The binder, a nanobody, covers a patch of an ASCH domain-containing protein from Verrucomicrobia bacterium SCN 57-15. The patch joins a loop and helix near the N-terminus to a loop and helix farther along the chain, mixing leucines and a tryptophan with lysines and glutamates. All structures and outcomes described here are model predictions, and none is an experimental measurement.

Target sequence: MILSFGLAKAPALAKTKTVTRRDWSDKYASQFRPGTIHSAWTAAPYARGKFIGKIEIISIQREALVNLSKSREYAREELRKEGGLWTLPEFLKLFEELRFGHPFRVEFKWL

Starting binder sequence: EVQLVESGGGVVQPGGSLRLSCVASRIISSDSIFAWYRQTPGNQRDWLATITNKLITVYADSVKGRFTVSRDNAKNTVYLQMNSLRPEDTALYYCRDKMRNYWGQGTLVTVSS

Computed backbone of the complex, before any changes:
């Protein structure tokens, strides 16, 4: 499958981003089982996207965004894995603006 | 190197409006993400608003509905329109390029009756 990193382009290009949160259906998310390999792009090819590299899924599960508010250490580490672009209030407001409900937390490694 | 220069600060009465500008010294990448912050003496910088490379805008609760962030990539400029200003909005205002982690030197806004 292809994953696009338009909002987190710089940390994806630097390969420092290892977690992404996606508002997927259960059916769509089932294609990203642990151990599966996928292609990372800055955007779709039609939108002048560029291939970044391949990724292997480590884990995928739904995680309520409120969990980021329960521990300052957890939030700090998760925001670092998301690419280090956001403060916690900023990140939560972004997901509110995008109208994410119960996103999948997808952890991956770069190959 | 990109340098950011804020302008448009000044003294204004409560209820008034100001428009801040943040001009980059070189061409701004359309991929960059910009944010506005403010700081009062003895406190850390407070995040106010962010505009992403996809023109998504987000705001801190304290300014939502009163402040509007926008960008003009052709002019290498980011704006903060501030309406319904209050004395507690008195602060030094900074813009930041979040992709390159550059800060401006700030522009002072004073709201006093």
């Amino acid at each position: 499958m292809i994953l696009s990193f338009g909002l987190a382009k710089a940390p994806a290009l630097a390969k420092t981003k290892t977690v992404t949160r996606r508002d997927w259906s259960d059916k769509y998310a089932s294609q990203f089982r642990p151990g599966t390999i996928h292609s990372a792009w800055t955007a779709a090819p039609y939108a002048r996207g560029k291939f970044i590299g391949k990724i292997e899924i480590i884990s995928i599960q739904r995680e309520a965004l409120v969990n980021l508010s329960k521990s300052r250490e957890y939030a700090r580490e998760e925001l670092r894995k998301e690419g280090g672009l956001w403060t916690l209030p900023e990140f939560l407001k972004l997901f509110e603006e995008l109208r994410f409900g119960h996103p999948f937390r997808v952890e991956f490694k770069w190959l | 190197e990109v340098q950011l220069v804020e302008s448009g600060g000044g003294v204004v009465q409560p209820g008034g409006s100001l428009r801040l500008s943040c001009v980059a010294s070189r061409i701004i990448s359309s991929d960059s993400i910009f944010a506005w912050y403010r700081q009062t003496p003895g406190n850390q910088r407070d995040w106010l608003a962010t505009i992403t490379n996809k023109l998504i805008t987000v705001y801190a609760d304290s300014v939502k509905g009163r402040f509007t962030v926008s960008r003009d990539n052709a002019k290498n400029t980011v704006y903060l329109q501030m309406n319904s200003l209050r004395p507690e909005d008195t602060a030094l205002y900074y813009c930041r390029d979040k992709m390159r982690n550059y800060w401006g030197q700030g522009t002072l806004v004073t709201v006093s009756s």

Numbering is sequential along each chain and follows no antibody scheme. At the outset, the binder's CDR2 spans the target's G6, L7 and the helix bearing E90, K93, L94, E97 and L98. CDR1 meets target K9 and W86, while CDR3 reaches target A10, L85 and E90. Each design alters the working design, meaning the best so far, and is compared with it.

## Design 1: D31G/N53D/K98E

The predicted affinity conferred by D31G/N53D/K98E falls far below that of the starting binder, which remains the working design. No reliable bound structure emerges. Originally, binder D31 forms a salt bridge with target K9, N53 hydrogen-bonds to the target's G6 backbone, and K98 engages the target's L85 backbone and E90 carboxylate. Glycine cannot keep the first bridge, and E98 would face a like charge, but the simultaneous changes prevent assigning a cause.

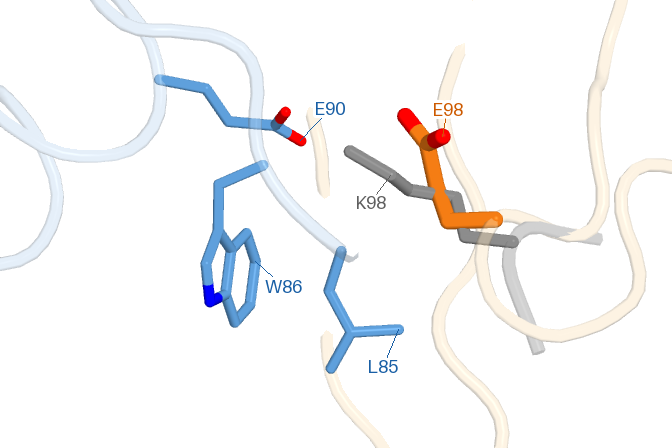
K98E is overlaid on the earlier pose beside target L85, W86 and E90, with the old side chain gray, the new one orange and target residues blue. These views use one predicted model apiece and draw its polar contacts as dashes; the text goes by what most predictions agree on, which may be fewer bonds.

## Design 2: K54L/T57A/V58I

With K54L/T57A/V58I, the binder is predicted to bind more avidly, and this becomes the working design. In CDR2, L54 rests against target L7 as lysine did, and position 57 still only grazes target E97. I58 keeps valine's contacts with target K93, L94 and E97 and adds E90, while binder T50 loses its packing against E90. More nonpolar surface beside the target's leucines plausibly helps, although no change is isolated.

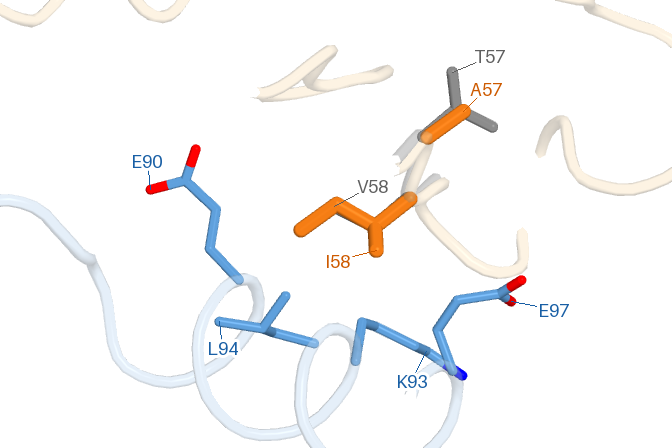
V58I and T57A are shown with target E90, K93, L94 and E97.

## Design 3: M99V

M99V on the binder raises predicted binding and is carried forward. Methionine at this CDR3 position touches target A10 and L85, whereas valine touches only A10. The contacts do not explain the gain, though a compact side chain with less flexibility to lose may suit the site.

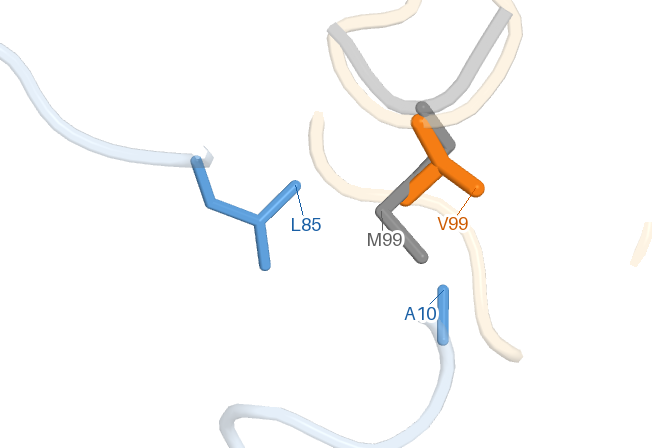
M99V is shown with target A10 and L85.

## Design 4: N53D

The N53D variant is predicted to engage the target more strongly and becomes the working design. Binder N53 hydrogen-bonds to the target's G6 backbone. D53 instead lies against target L7 and A8, hydrogen-bonds to the backbone of A8 and K9, and forms a salt bridge with K9. CDR1 gains contacts too: binder S30 makes a backbone hydrogen bond with target K9, D31 meets target A10, and I33 meets target A8.

A carboxylate probably suits this spot because the start of a helix offers free backbone NH groups, here with a lysine alongside. The result also suggests that N53D was not the liability in design 1.

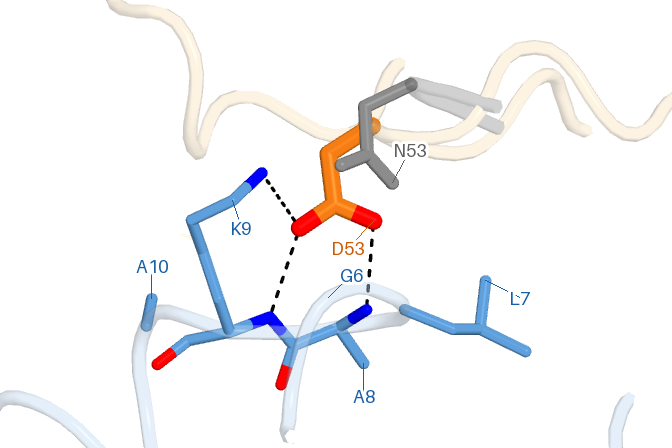
N53D is shown with target G6, L7, A8, K9 and A10.

## Design 5: D53S/I58E/K98S

The modelled affinity conferred by D53S/I58E/K98S trails that of the working design by a wide margin, and no dependable pose is found. The binder's new serines cannot reproduce the salt bridges from D53 to target K9 and from K98 to target E90. Binder E58 would also bring negative charge near target E90 and E97. Any of these could contribute.

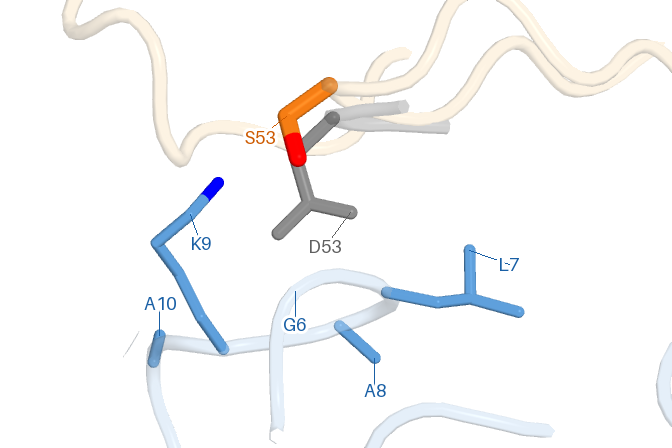
D53S is overlaid on the earlier pose beside target G6, L7, A8, K9 and A10.

## Design 6: V99F

With V99F, the binder is expected to bind far less avidly. In the working design, binder V99 now touches target L85 as well as A10. Phenylalanine keeps only A10, and binder S30 loses its hydrogen bond to target K9. Since design 3 improved despite losing the L85 contact, the likelier explanation is that the bulky ring disturbs the neighboring fit.

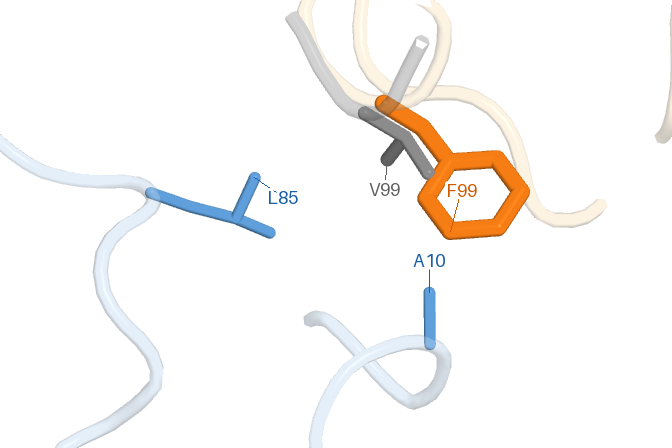
V99F is shown with target A10 and L85.

## Design 7: D31N/D53P/L54I

D31N/D53P/L54I on the binder sharply lowers predicted binding. N31 retains target K9 but loses A10, and I54 preserves leucine's contacts with target G6 and L7. P53 merely brushes G6 and L7, without aspartate's polar bonds. Binder I33 trades target A8 for L85, while binder S30 and I56 release target K9 and L7, respectively. Losing the carboxylate at 53 is a plausible cause, though this design does not isolate it.

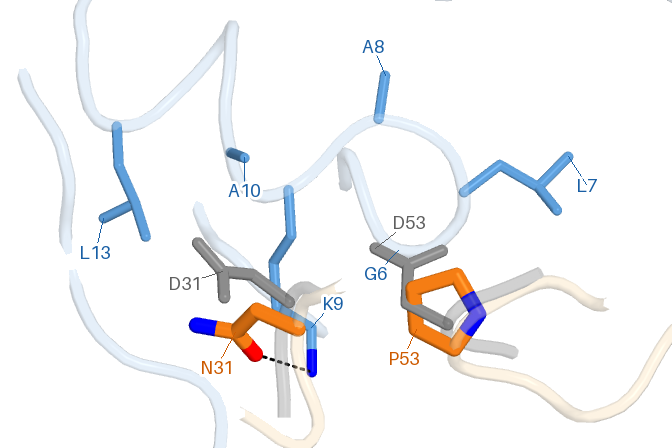
D53P and D31N are shown with target G6, L7, A8, K9, A10 and L13.

## Design 8: L54R/I58V/V99M

The L54R/I58V/V99M variant engages the target much less strongly than the working design in the model. Binder R54 keeps target L7 but loses G6, V58 keeps target K93 and L94 but loses E90 and E97, and M99 touches the same residues as valine. Binder W47 gains target P89, but S30, D31 and D53 lose contacts within the target's L7 to A10 segment. Two of the changes reverse earlier accepted ones, and the loosening appears widespread.

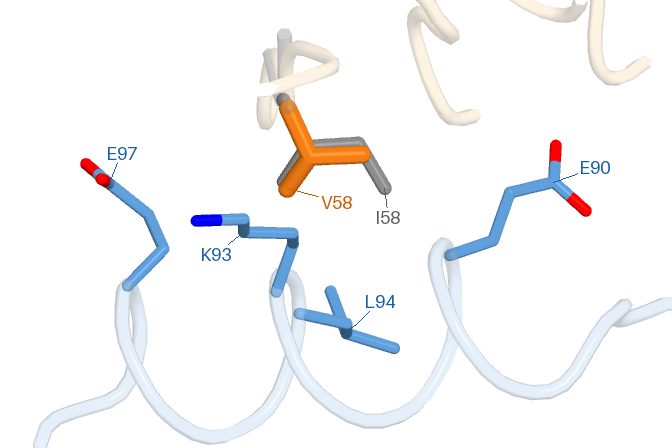
I58V is shown with target E90, K93, L94 and E97.

## Design 9: S30N/T52W/V99T

The computed affinity conferred by S30N/T52W/V99T is far below that of the working design, with no trustworthy placement of the binder. Binder T52 normally sits against target L7, where tryptophan may be too large. T99 would add a hydroxyl beside nonpolar target A10 and L85, and N30 alters the residue that hydrogen-bonds to target K9. Their effects cannot be separated.

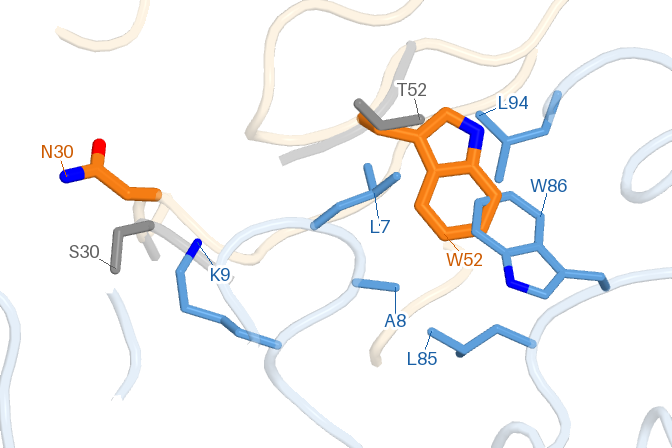
T52W and S30N are overlaid on the earlier pose beside target L7, A8, K9, L85, W86 and L94.

## Design 10: I56G

With I56G, predicted binding becomes far weaker, and the complex cannot be modelled with confidence. Binder I56 in CDR2 contacts both target L7 and E97, linking the two halves of the patch. Glycine removes that side chain and makes the backbone more flexible, either of which could account for the loss.

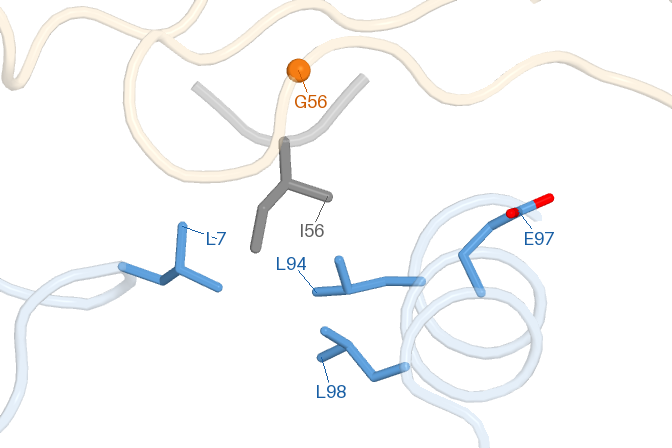
I56G is shown with target L7, L94, E97 and L98.

## Design 11: S30E/T50K/K98N

S30E/T50K/K98N on the binder brings predicted binding far down and leaves the pose unresolved. In the working design, binder T50 hydrogen-bonds to target E90 and K98 forms a salt bridge with it, while S30 bonds to target K9. A lysine at 50 evidently does not rescue this combination, perhaps because it is too long for threonine's place. Individual contributions remain unknown.

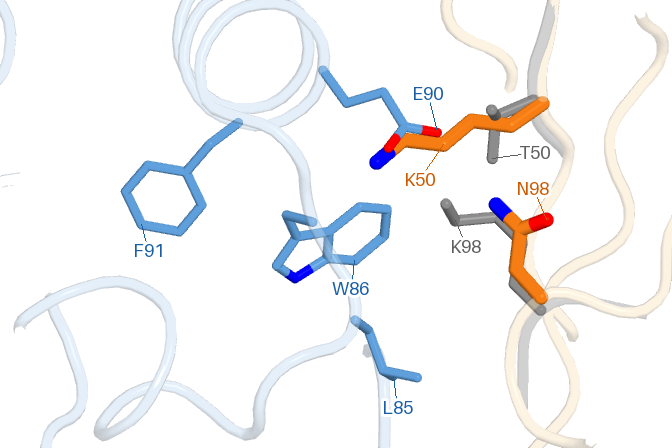
T50K and K98N are overlaid on the earlier pose beside target L85, W86, E90 and F91.

## Design 12: Y59R

The Y59R variant is predicted to engage the target about as strongly as the working design, and the change is not adopted. Tyrosine and arginine at this CDR2 position both make only glancing contact with target K93. The side chain probably lies too far out for its chemistry to matter much.

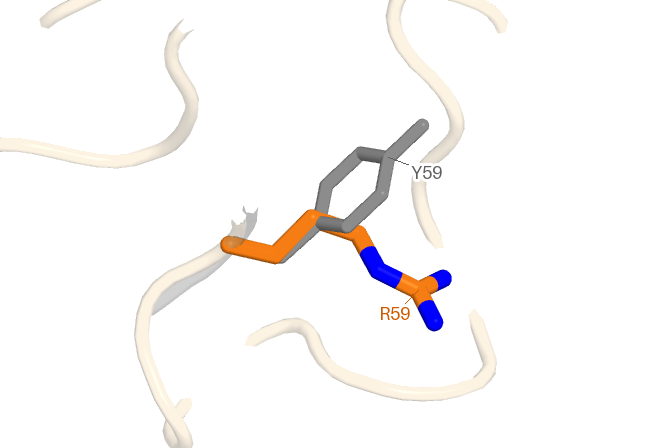
Y59R is shown with no target residue near enough to be drawn.

## Design 13: D31R/I56F/I58V

The expected affinity conferred by D31R/I56F/I58V lags far behind that of the working design. Binder D31 touches target K9 and A10, but R31 makes no stable contact, possibly because K9 repels it. F56 leaves target L7 for L94 and L98 while keeping E97, and V58 loses target E90. Binder K64 gains a salt bridge with target E97, yet S30, I33 and D53 lose contacts with target K9, A8 and L7, respectively. Together, the changes seem to favor the later helix at the expense of the N-terminal segment.

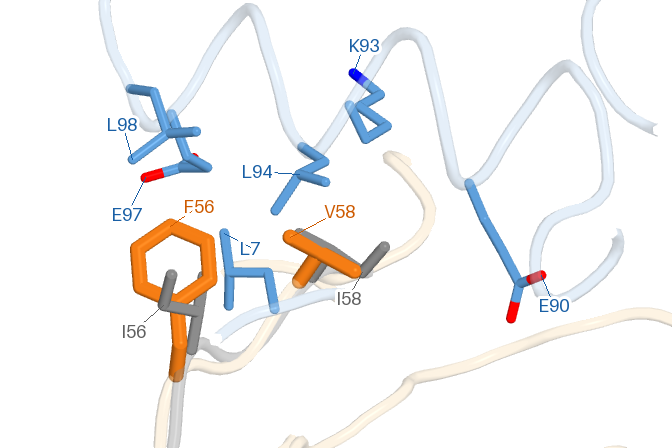
I58V and I56F are shown with target L7, E90, K93, L94, E97 and L98.

## Design 14: D53P

With D53P, the binder is predicted to bind far less avidly. Proline only skims target G6 and cannot replace aspartate's backbone hydrogen bonds or its salt bridge with target K9. Binder I56 gains target L98, but the CDR1 contacts acquired in design 4 disappear. This suggests that D53 holds the surrounding network together, and that D53P alone could account for design 7.

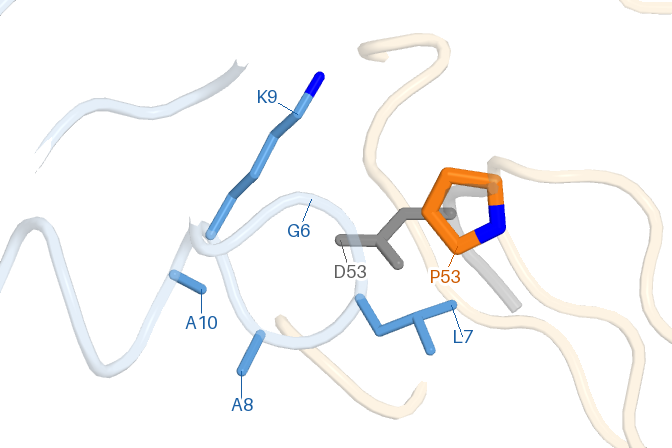
D53P is shown with target G6, L7, A8, K9 and A10.

## Design 15: I58N

I58N on the binder greatly reduces predicted binding, and no credible complex results. Binder I58 lies against target L94 and the surrounding E90, K93 and E97. Although those neighbors end in charged groups, their carbon stems can extend the nonpolar surface of L94, which a short polar amide probably covers poorly.

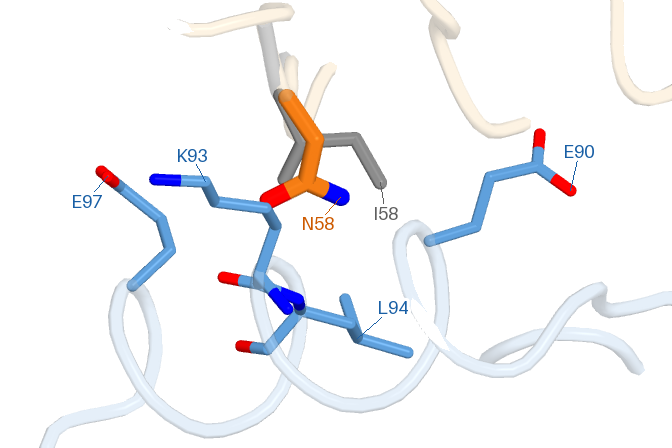
I58N is overlaid on the earlier pose beside target E90, K93, L94 and E97.

## Design 16: I58Q

The I58Q variant is predicted to engage the target far less strongly than the working design, again without a well-defined pose. Glutamine reaches farther than asparagine but fares similarly in place of the binder's isoleucine. The site over target L94 therefore seems to need a nonpolar, perhaps branched, side chain.

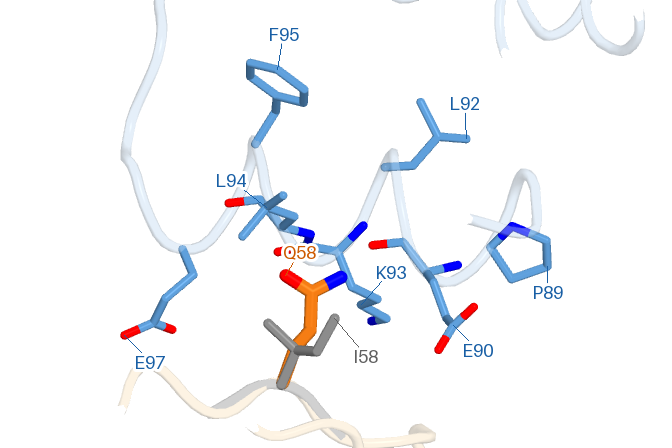
I58Q is overlaid on the earlier pose beside target P89, E90, L92, K93, L94, F95 and E97.

## Design 17: L54R

The predicted affinity conferred by L54R roughly equals that of the working design, which stays unchanged. Binder R54 contacts target G6 and L7 as leucine does, perhaps through its carbon stem, although binder I58 loses target E97. This tolerance suggests that the loss in design 8 owes more to I58V, V99M or the combination than to L54R alone.

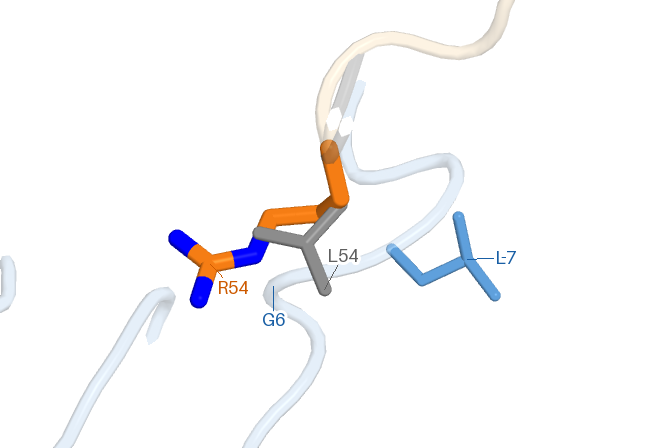
L54R is shown with target G6 and L7.

## Overall design and target preferences

The best overall is design 4, which carries N53D/K54L/T57A/V58I/M99V. It has a confidently modelled interface and is predicted to bind far better than the starting binder.

Final binder sequence: EVQLVESGGGVVQPGGSLRLSCVASRIISSDSIFAWYRQTPGNQRDWLATITDLLIAIYADSVKGRFTVSRDNAKNTVYLQMNSLRPEDTALYYCRDKVRNYWGQGTLVTVSS

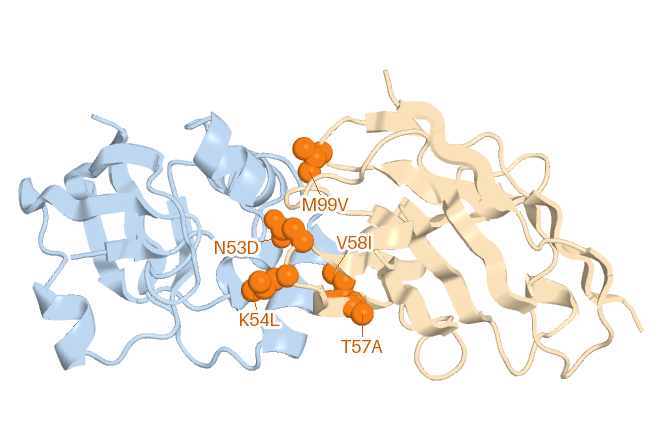
The whole final complex is shown with the target pale blue, the binder pale orange and side chains that differ from the start as orange spheres.

The predictions favor a binder that holds both halves of the patch. At the target's N-terminal segment, they favor aspartate at binder position 53 to engage K9 and the adjacent backbone, supported by binder S30, D31 and I33. They favor isoleucine at 56 between target L7 and E97, a branched nonpolar residue such as isoleucine at 58 over target L94, and compact valine at 99 beside target A10 and L85. Binder W47, T50 and K98 bond to target E90, and binder D61 pairs with target K93. These polar contacts persist in the best design, although none is tested alone. Binder positions 54 and 59 tolerate arginine.

The clearest things to avoid, according to the predictions, are proline at binder position 53, glycine at 56, polar amides at 58 and a bulky ring at 99. Removing the binder's negative charge at 31 or its positive charge at 98 also appears unfavorable, though that evidence comes only from combined changes.